The target is the very-short-patch-repair endonuclease from Cellulomonas.

Target sequence: MDCAATLDRAHGLVVADSALRAGADPAVIDEMLAAAAGDRGVRRAREVLAFADARSESPGESLLRWHVRAAGLPAPDLQVAVPTRLGWRWVDLGWREERVALEFDGRLKYGGSAQESSAAVDQEKRRQDALEDAGWIVVRFTWADLRHPEEVGPRVGRALRSAHSRRR

Starting binder: MKKEIEEELDKLYQEFKEMGFSEETLELVEKVKRPAQRSKDESEGDIKKVVVIILIIIIIEILR

The predicted pose of the binder on its target:
Amino acid sequence: MDCAATLDRAHGLVVADSALRAGADPAVIDEMLAAAAGDRGVRRAREVLAFADARSESPGESLLRWHVRAAGLPAPDLQVAVPTRLGWRWVDLGWREERVALEFDGRLKYGGSAQESSAAVDQEKRRQDALEDAGWIVVRFTWADLRHPEEVGPRVGRALRSAHSRRR
Amino acid sequence: MKKEIEEELDKLYQEFKEMGFSEETLELVEKVKRPAQRSKDESEGDIKKVVVIILIIIIIEILR
């Protein structure tokens, strides 16, 4: 198994999503790839760019999306609106039929403020409680969790299977 | 050069650093900031085009 090539593609997707979010024109991308034709990375770049999505709002969301795909799990929707008791709430990635949300918490502990640590924790708990009250299973990953990206598939897969059991 | 653009690029740099991108790759991200900083007379659309071009170059280098 080529783990280094898998990580390179995950990082490539992060950059590709960022480029689309910055307003990359597909015609400009095609011109650049054509101008670099014959470069070893161009074919791989085309494959990653075909999977890219401008709706991904952070590198962590892009990494999660990649590792879900790499695990052979169903593709999630992005930016899914969920009605809750707190009003509409928006999840990073989701499977609407299964009511499973997949979220990335990108807070930088070393660069965060002291106020972010306490108030942000309370706000996240209220949001997660509201989603769960609406019948959703919420799977969250942090930067620390993503140092072990091989855990994305098993954790998400268990949530999807659990959701199917609850519906039956 | 807009503070909003510089703040967004700083955020991207920190996120890529947290992901473990090499110092060489992170320097490519910093190269995006140099055109933005020199562009007092350039339109915002021209700056965004340069940002996109450099991001595509980074993709090709990562996957080489």

All structures and effects here are computed, by comparing predicted interfaces, and none is measured.

Problem. The starting binder is the first parent, meaning the best design so far. Its Glu15, in helix 1, rests against the target's Pro59 and Trp143. Is predicted binding diminished in the Glu15→Lys variant?

Solution. Yes, it is diminished. The model cannot place the variant confidently, so its contacts are unknown. This site may disfavor a long, positive side chain.

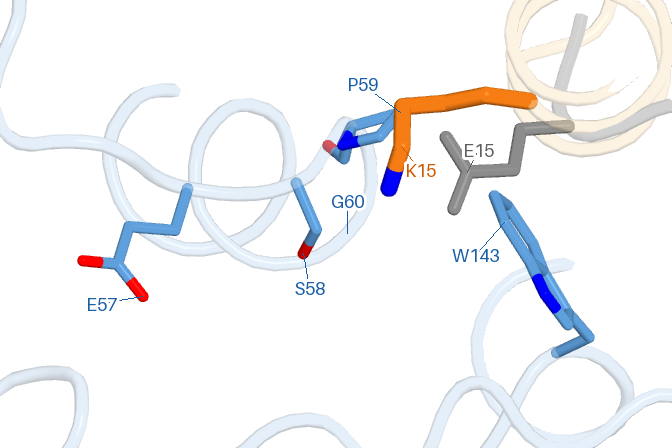
Glu15→Lys laid onto the parent's pose near Pro59 and Trp143, with the old side chain gray, the new one orange and target residues blue. Throughout, dashed lines are the polar contacts of just the one model drawn; the discussion ignores those that don't recur across predictions.

Problem. Binder Phe16 touches the target's Val14, Val15 and Pro59, while Val52, in helix 3, touches its Ala22 and Ala24. Would you keep or drop a variant with Phe16→Met and Val52→Ile?

Solution. Drop it; predicted binding suffers. No reliable pose emerges. Either the lost aromatic ring or the added bulk at 52 could be responsible.

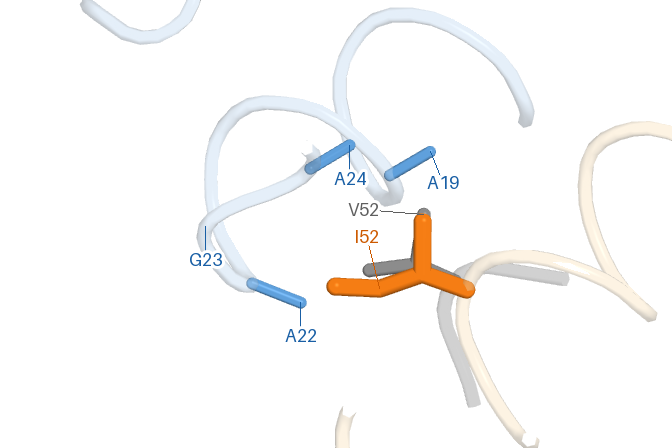
Val52→Ile beside the target's Ala22 and Ala24.

Problem. Consider Ile59→Leu, in helix 3, where isoleucine meets the target's Val15, Ala16 and Ala45. Does it raise, lower or preserve predicted binding?

Solution. It raises it greatly, and this variant becomes the parent. Leu59 meets the target's Gly12, Ala45 and Leu49, and binder Leu55 gains Ser18, though two contacts elsewhere lapse. Leucine branches farther from the backbone, which probably fits this nonpolar hollow between target helices better.

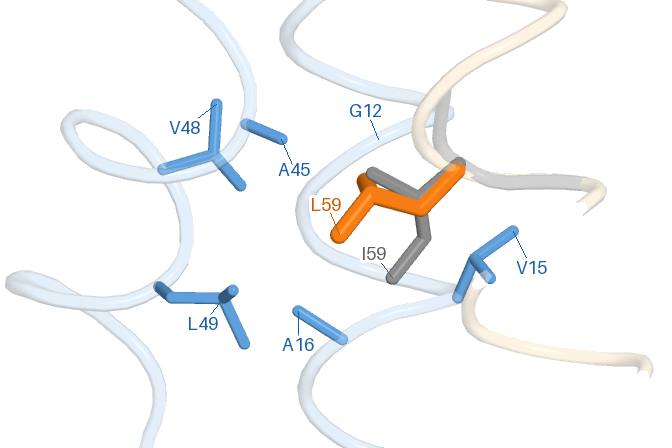
Ile59→Leu among the target's Gly12, Ala45 and Leu49.

Problem. Binder Ile56, in the same helix, lies against the target's Ile29 and Met32. Is the Ile56→Leu variant predicted to bind better than the parent?

Solution. No, it is predicted to be far poorer. Leu56 keeps both partners, so local contacts do not explain the result. Among changes elsewhere, binder Glu18 loses its salt bridge to the target's Arg147, hinting that the altered shape shifts the whole binder.

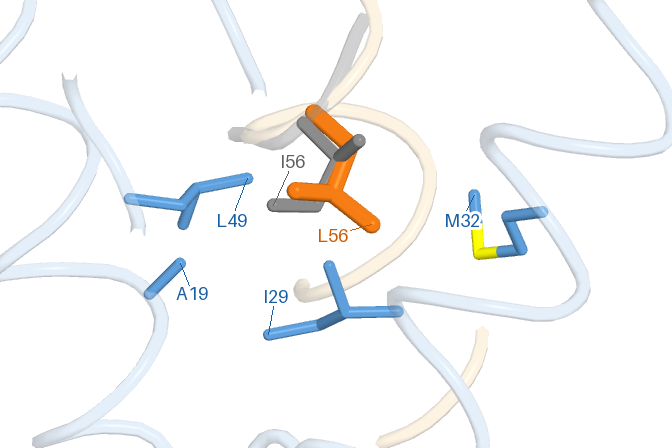
Ile56→Leu next to the target's Ile29 and Met32.

Problem. Binder Val52 sits against the target's Ala22 and Ala24, where a helix gives way to a loop. Does Val52→Leu diminish predicted binding?

Solution. Yes, severely. The variant has no dependable pose. Leucine may be too long for this spot.

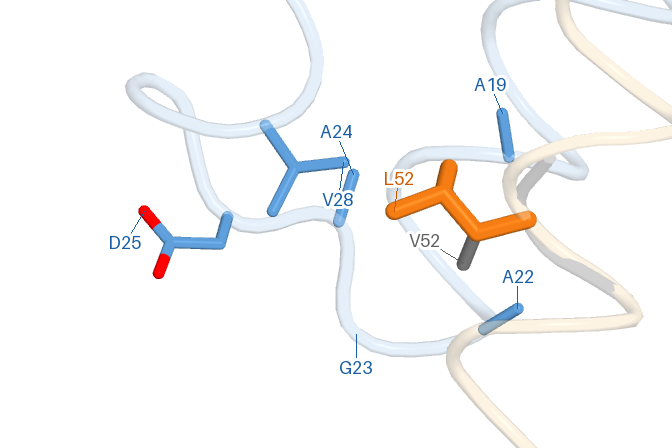
Val52→Leu near the target's Ala22, Gly23 and Ala24.

Problem. In helix 3, Ile58 touches the target's Val15; Ile60 its Leu33, Gly41 and Val42; and Leu63 its Asp8, Arg9, Arg44, Ala45 and Val48. Would you keep or drop a variant combining Ile58→Leu, Ile60→Val and Leu63→Phe?

Solution. Drop it; predicted binding suffers badly. Leu58 only grazes Val15, Val60 trades its partners for Met32, and Phe63 meets Gly12, Arg44, Ala45 and Val48. Looser packing at 58 and 60 is a plausible cause, but no mutation is isolated.

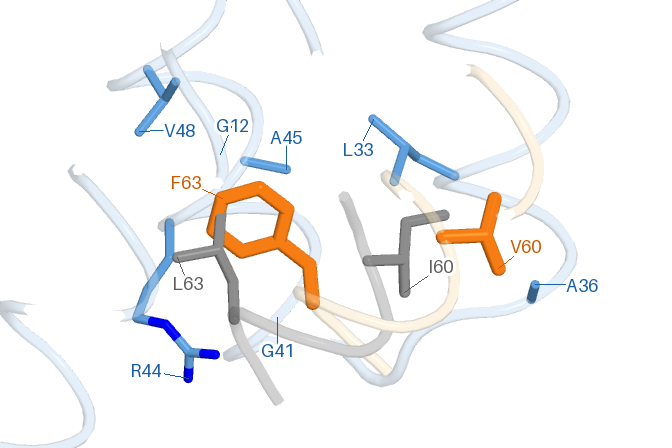
Leu63→Phe and Ile60→Val near the target's Leu33, Arg44, Ala45 and Val48.

Problem. Binder Phe16 touches the target's Val15, while Glu18 lies against its Leu108 and Trp143 and forms a salt bridge with Arg147. Do Phe16→His and Glu18→Asp together raise, lower or preserve predicted binding?

Solution. They lower it sharply, leaving the pose uncertain. Histidine is more polar than phenylalanine and aspartate has less reach than glutamate; either could matter.

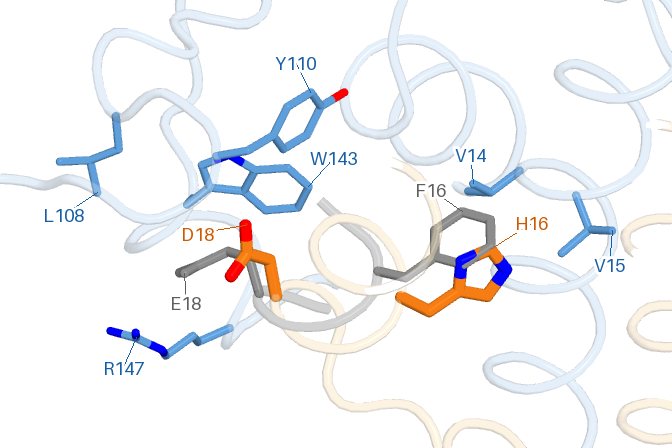
Phe16→His and Glu18→Asp with the target's Val15, Trp143 and Arg147.

Problem. Binder Leu55 contacts the target's Val15, Ser18 and Ala19, and Ile56 its Ile29 and Met32. The terminal Arg64 makes a salt bridge to the target's Asp39 and a backbone hydrogen bond to its Arg44. Would Leu55→Phe, Ile56→Phe and Arg64→Ala together give a better predicted binder?

Solution. No, a much poorer one. Phe55 loses Val15, Phe56 exchanges Ile29 for Leu33, and Ala64 merely rests on Arg40. Binder Val52 and Ile60 also lose contacts, so the rings may pry helix 3 out of place, though the blame cannot be divided.

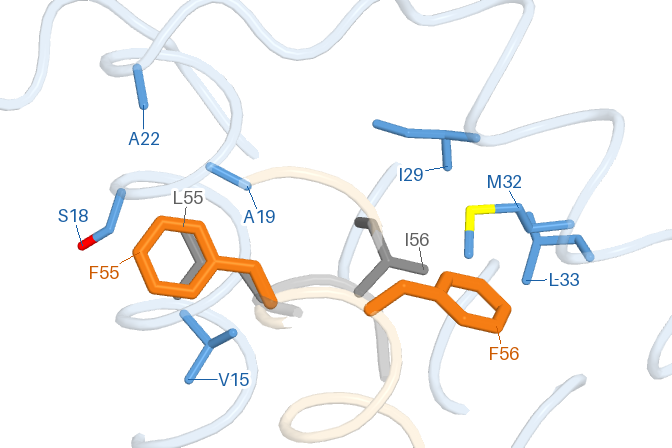
Leu55→Phe and Ile56→Phe facing the target's Ser18, Ala19, Met32 and Leu33.

Problem. Binder Leu63 nestles among the target's Asp8, Arg9, Arg44, Ala45 and Val48, and Arg64 pairs with its Asp39. Is predicted binding diminished by Leu63→Glu with Arg64→Asn?

Solution. Yes, greatly. No trustworthy pose is found. Despite the nearby arginines, a charge at 63 may be costly to bury, but the change at 64 could contribute too.

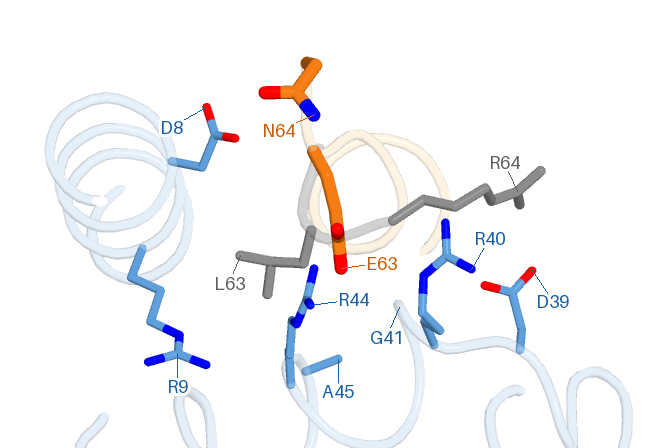
Leu63→Glu and Arg64→Asn laid onto the parent's pose near the target's Arg9, Asp39 and Arg44.

Problem. Binder Arg64 engages the target's Asp39 through its charge and Arg44 through a backbone hydrogen bond. Would you keep or drop Arg64→Lys?

Solution. Drop it; binding is expected to suffer. Lys64 lies against Asp39 and retains the salt bridge, but the hydrogen bond disappears. Matching the charge is apparently not enough, and the contacts leave the cause unsettled.

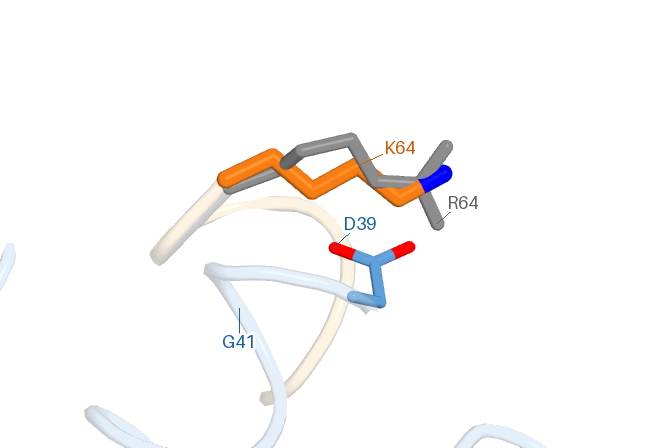
Arg64→Lys beside the target's Asp39 and Gly41.

Problem. Consider Phe16→Trp, where the parent's ring touches the target's Val15. Does it raise, lower or preserve modelled binding?

Solution. It lowers it. Trp16 still touches Val15, but binder Glu18 loses the target's Leu108, Trp143 and Arg147. The larger ring probably nudges helix 1 away from that patch.

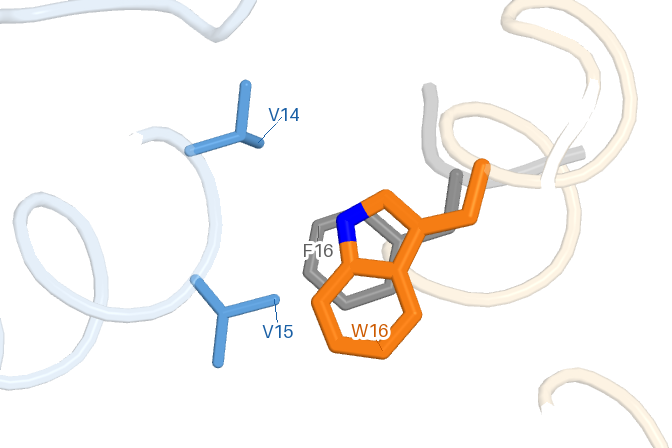
Phe16→Trp by the target's Val14 and Val15.

Problem. Binder Leu63 touches both the target's charged Asp8, Arg9 and Arg44 and its nonpolar Ala45 and Val48. Is Leu63→Arg predicted to outdo the parent?

Solution. No, it is predicted to bind far more poorly, and its placement is uncertain. A positive charge probably suits neither the nonpolar residues nor the neighboring arginines.

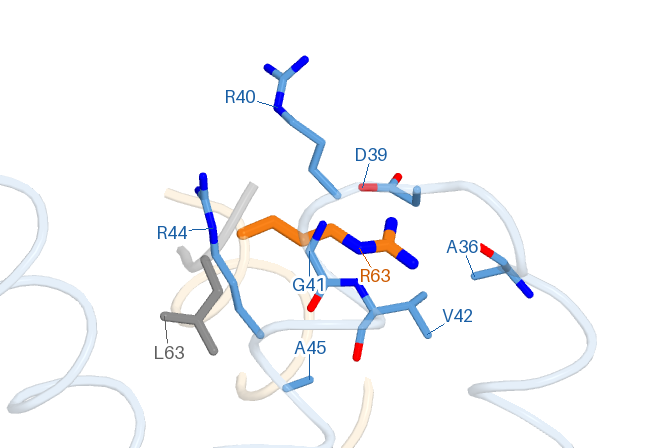
Leu63→Arg laid onto the parent's pose near the target's Gly41, Arg44 and Ala45.

Problem. The same leucine has the target's Arg9 and Arg44 among its partners. Does Leu63→Asp diminish predicted binding?

Solution. Yes, by a wide margin, again without a credible pose. Since both charges fare badly, the site likely needs nonpolar bulk.

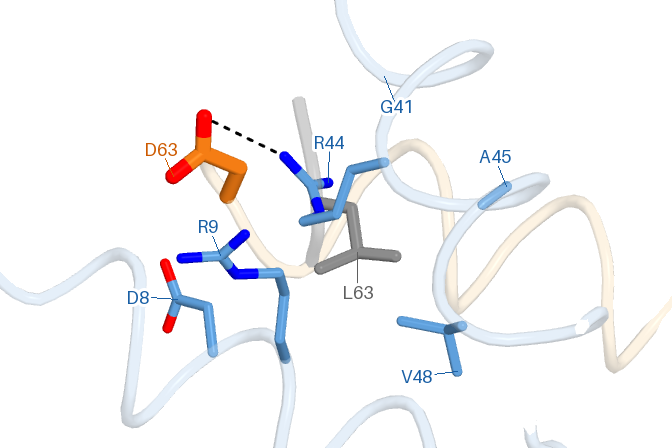
Leu63→Asp among the target's Arg9, Arg44, Ala45 and Val48.

Problem. Binder Val52 spans the target's Ala22 and Ala24. Would you keep or drop Val52→Ala?

Solution. Drop it; computed binding suffers. Ala52 reaches only Ala24. Taken with the leucine result, this suggests a snug site that alanine underfills and longer side chains crowd.

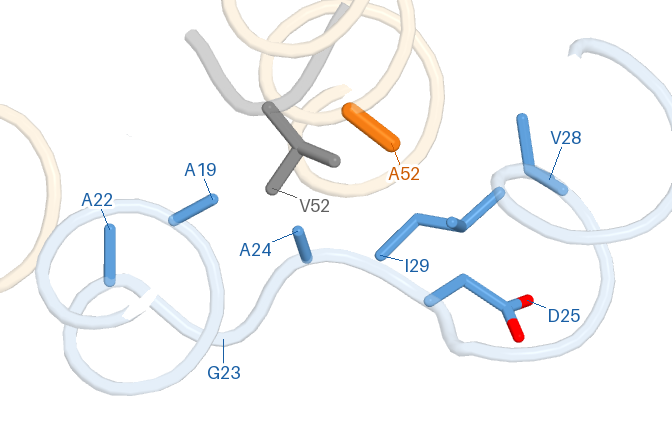
Val52→Ala near the target's Ala22 and Ala24.

Problem. In the current parent, Glu15 touches the target's Pro59, and Arg64 engages its Asp39 and Arg44. Do Glu15→Asp and Arg64→Ser together raise, lower or preserve predicted binding?

Solution. They raise it, and both pass into the new parent. Asp15 touches Trp143 as well as Pro59, and binder Ile62 regains the target's Asp8. Ser64 only brushes the surface, so the salt bridge is dispensable in this combination. The shorter acid may fit better, but neither mutation can be credited alone.

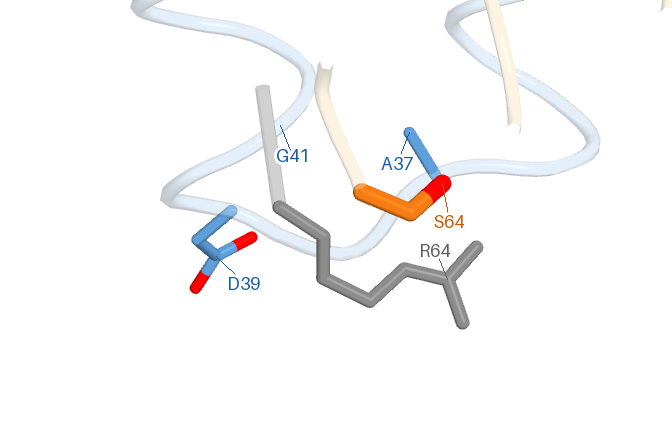
Arg64→Ser near the target's Ala37, Asp39 and Gly41.

Problem. Binder Lys11, in helix 1, and Thr25, in helix 2, make no lasting target contact, while Leu63 now touches the target's Arg44, Ala45 and Val48. Is a variant with Lys11→Gln, Thr25→Ser and Leu63→Phe a better predicted binder than the parent?

Solution. Yes, it is predicted to be better, and all three mutations stay. Gln11 and Ser25 still have no steady partners. Phe63 keeps leucine's contacts and adds Arg9, Gly12, Gly41 and a backbone hydrogen bond to Arg44. The ring plausibly fills space left by the glycines, though its effect is not isolated. Its earlier appearance in a losing variant shows how much the accompanying mutations can matter.

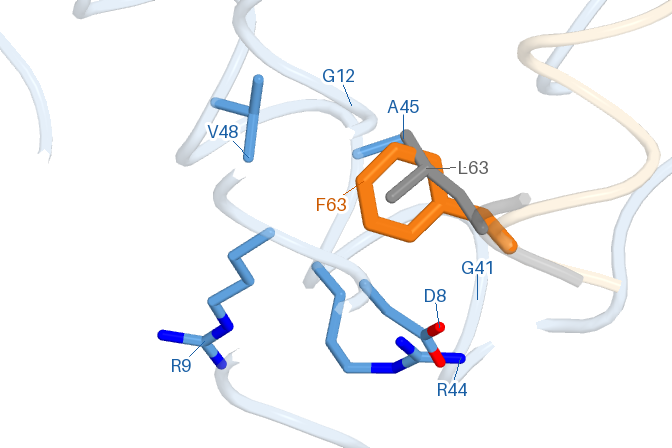
Leu63→Phe among the target's Arg9, Gly12, Gly41, Arg44, Ala45 and Val48.

This variant is the best overall. It carries Lys11→Gln, Glu15→Asp, Thr25→Ser, Ile59→Leu, Leu63→Phe and Arg64→Ser, has a confidently modelled interface, and is predicted to bind far better than the starting design.

Final binder: MKKEIEEELDQLYQDFKEMGFSEESLELVEKVKRPAQRSKDESEGDIKKVVVIILIIILIEIFS

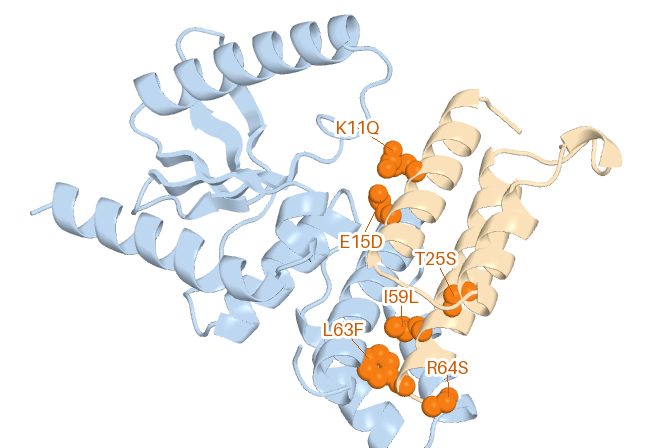
The final complex, with the target pale blue, the binder pale orange and the side chains that differ from the start as orange spheres.

The predictions favor a closely fitted, nonpolar face on binder helix 3. Val52 meets the target's Ala22 and Ala24, Leu55 its Val15, Ser18 and Ala19, and Ile56 its Ile29 and Met32, with Ile58, Ile60 and Ile62 extending the surface. Shape counts as much as hydrophobicity: leucine is strongly preferred at 59, isoleucine at 56. Position 63 favors a large nonpolar side chain, leucine or phenylalanine, against the target's Arg44, Ala45 and Val48.

On and just after helix 1, the best model keeps Phe16, Met19 and Phe21 around the target's His11, Val14 and Val15, with Glu18 against its Trp143. A short acid suits position 15, where aspartate hydrogen-bonds to Trp143, and serine can serve at 64. The predictions argue against a charge at 63, lysine at 15 or 64, tryptophan at 16, and anything larger or smaller than valine among the residues tried at 52.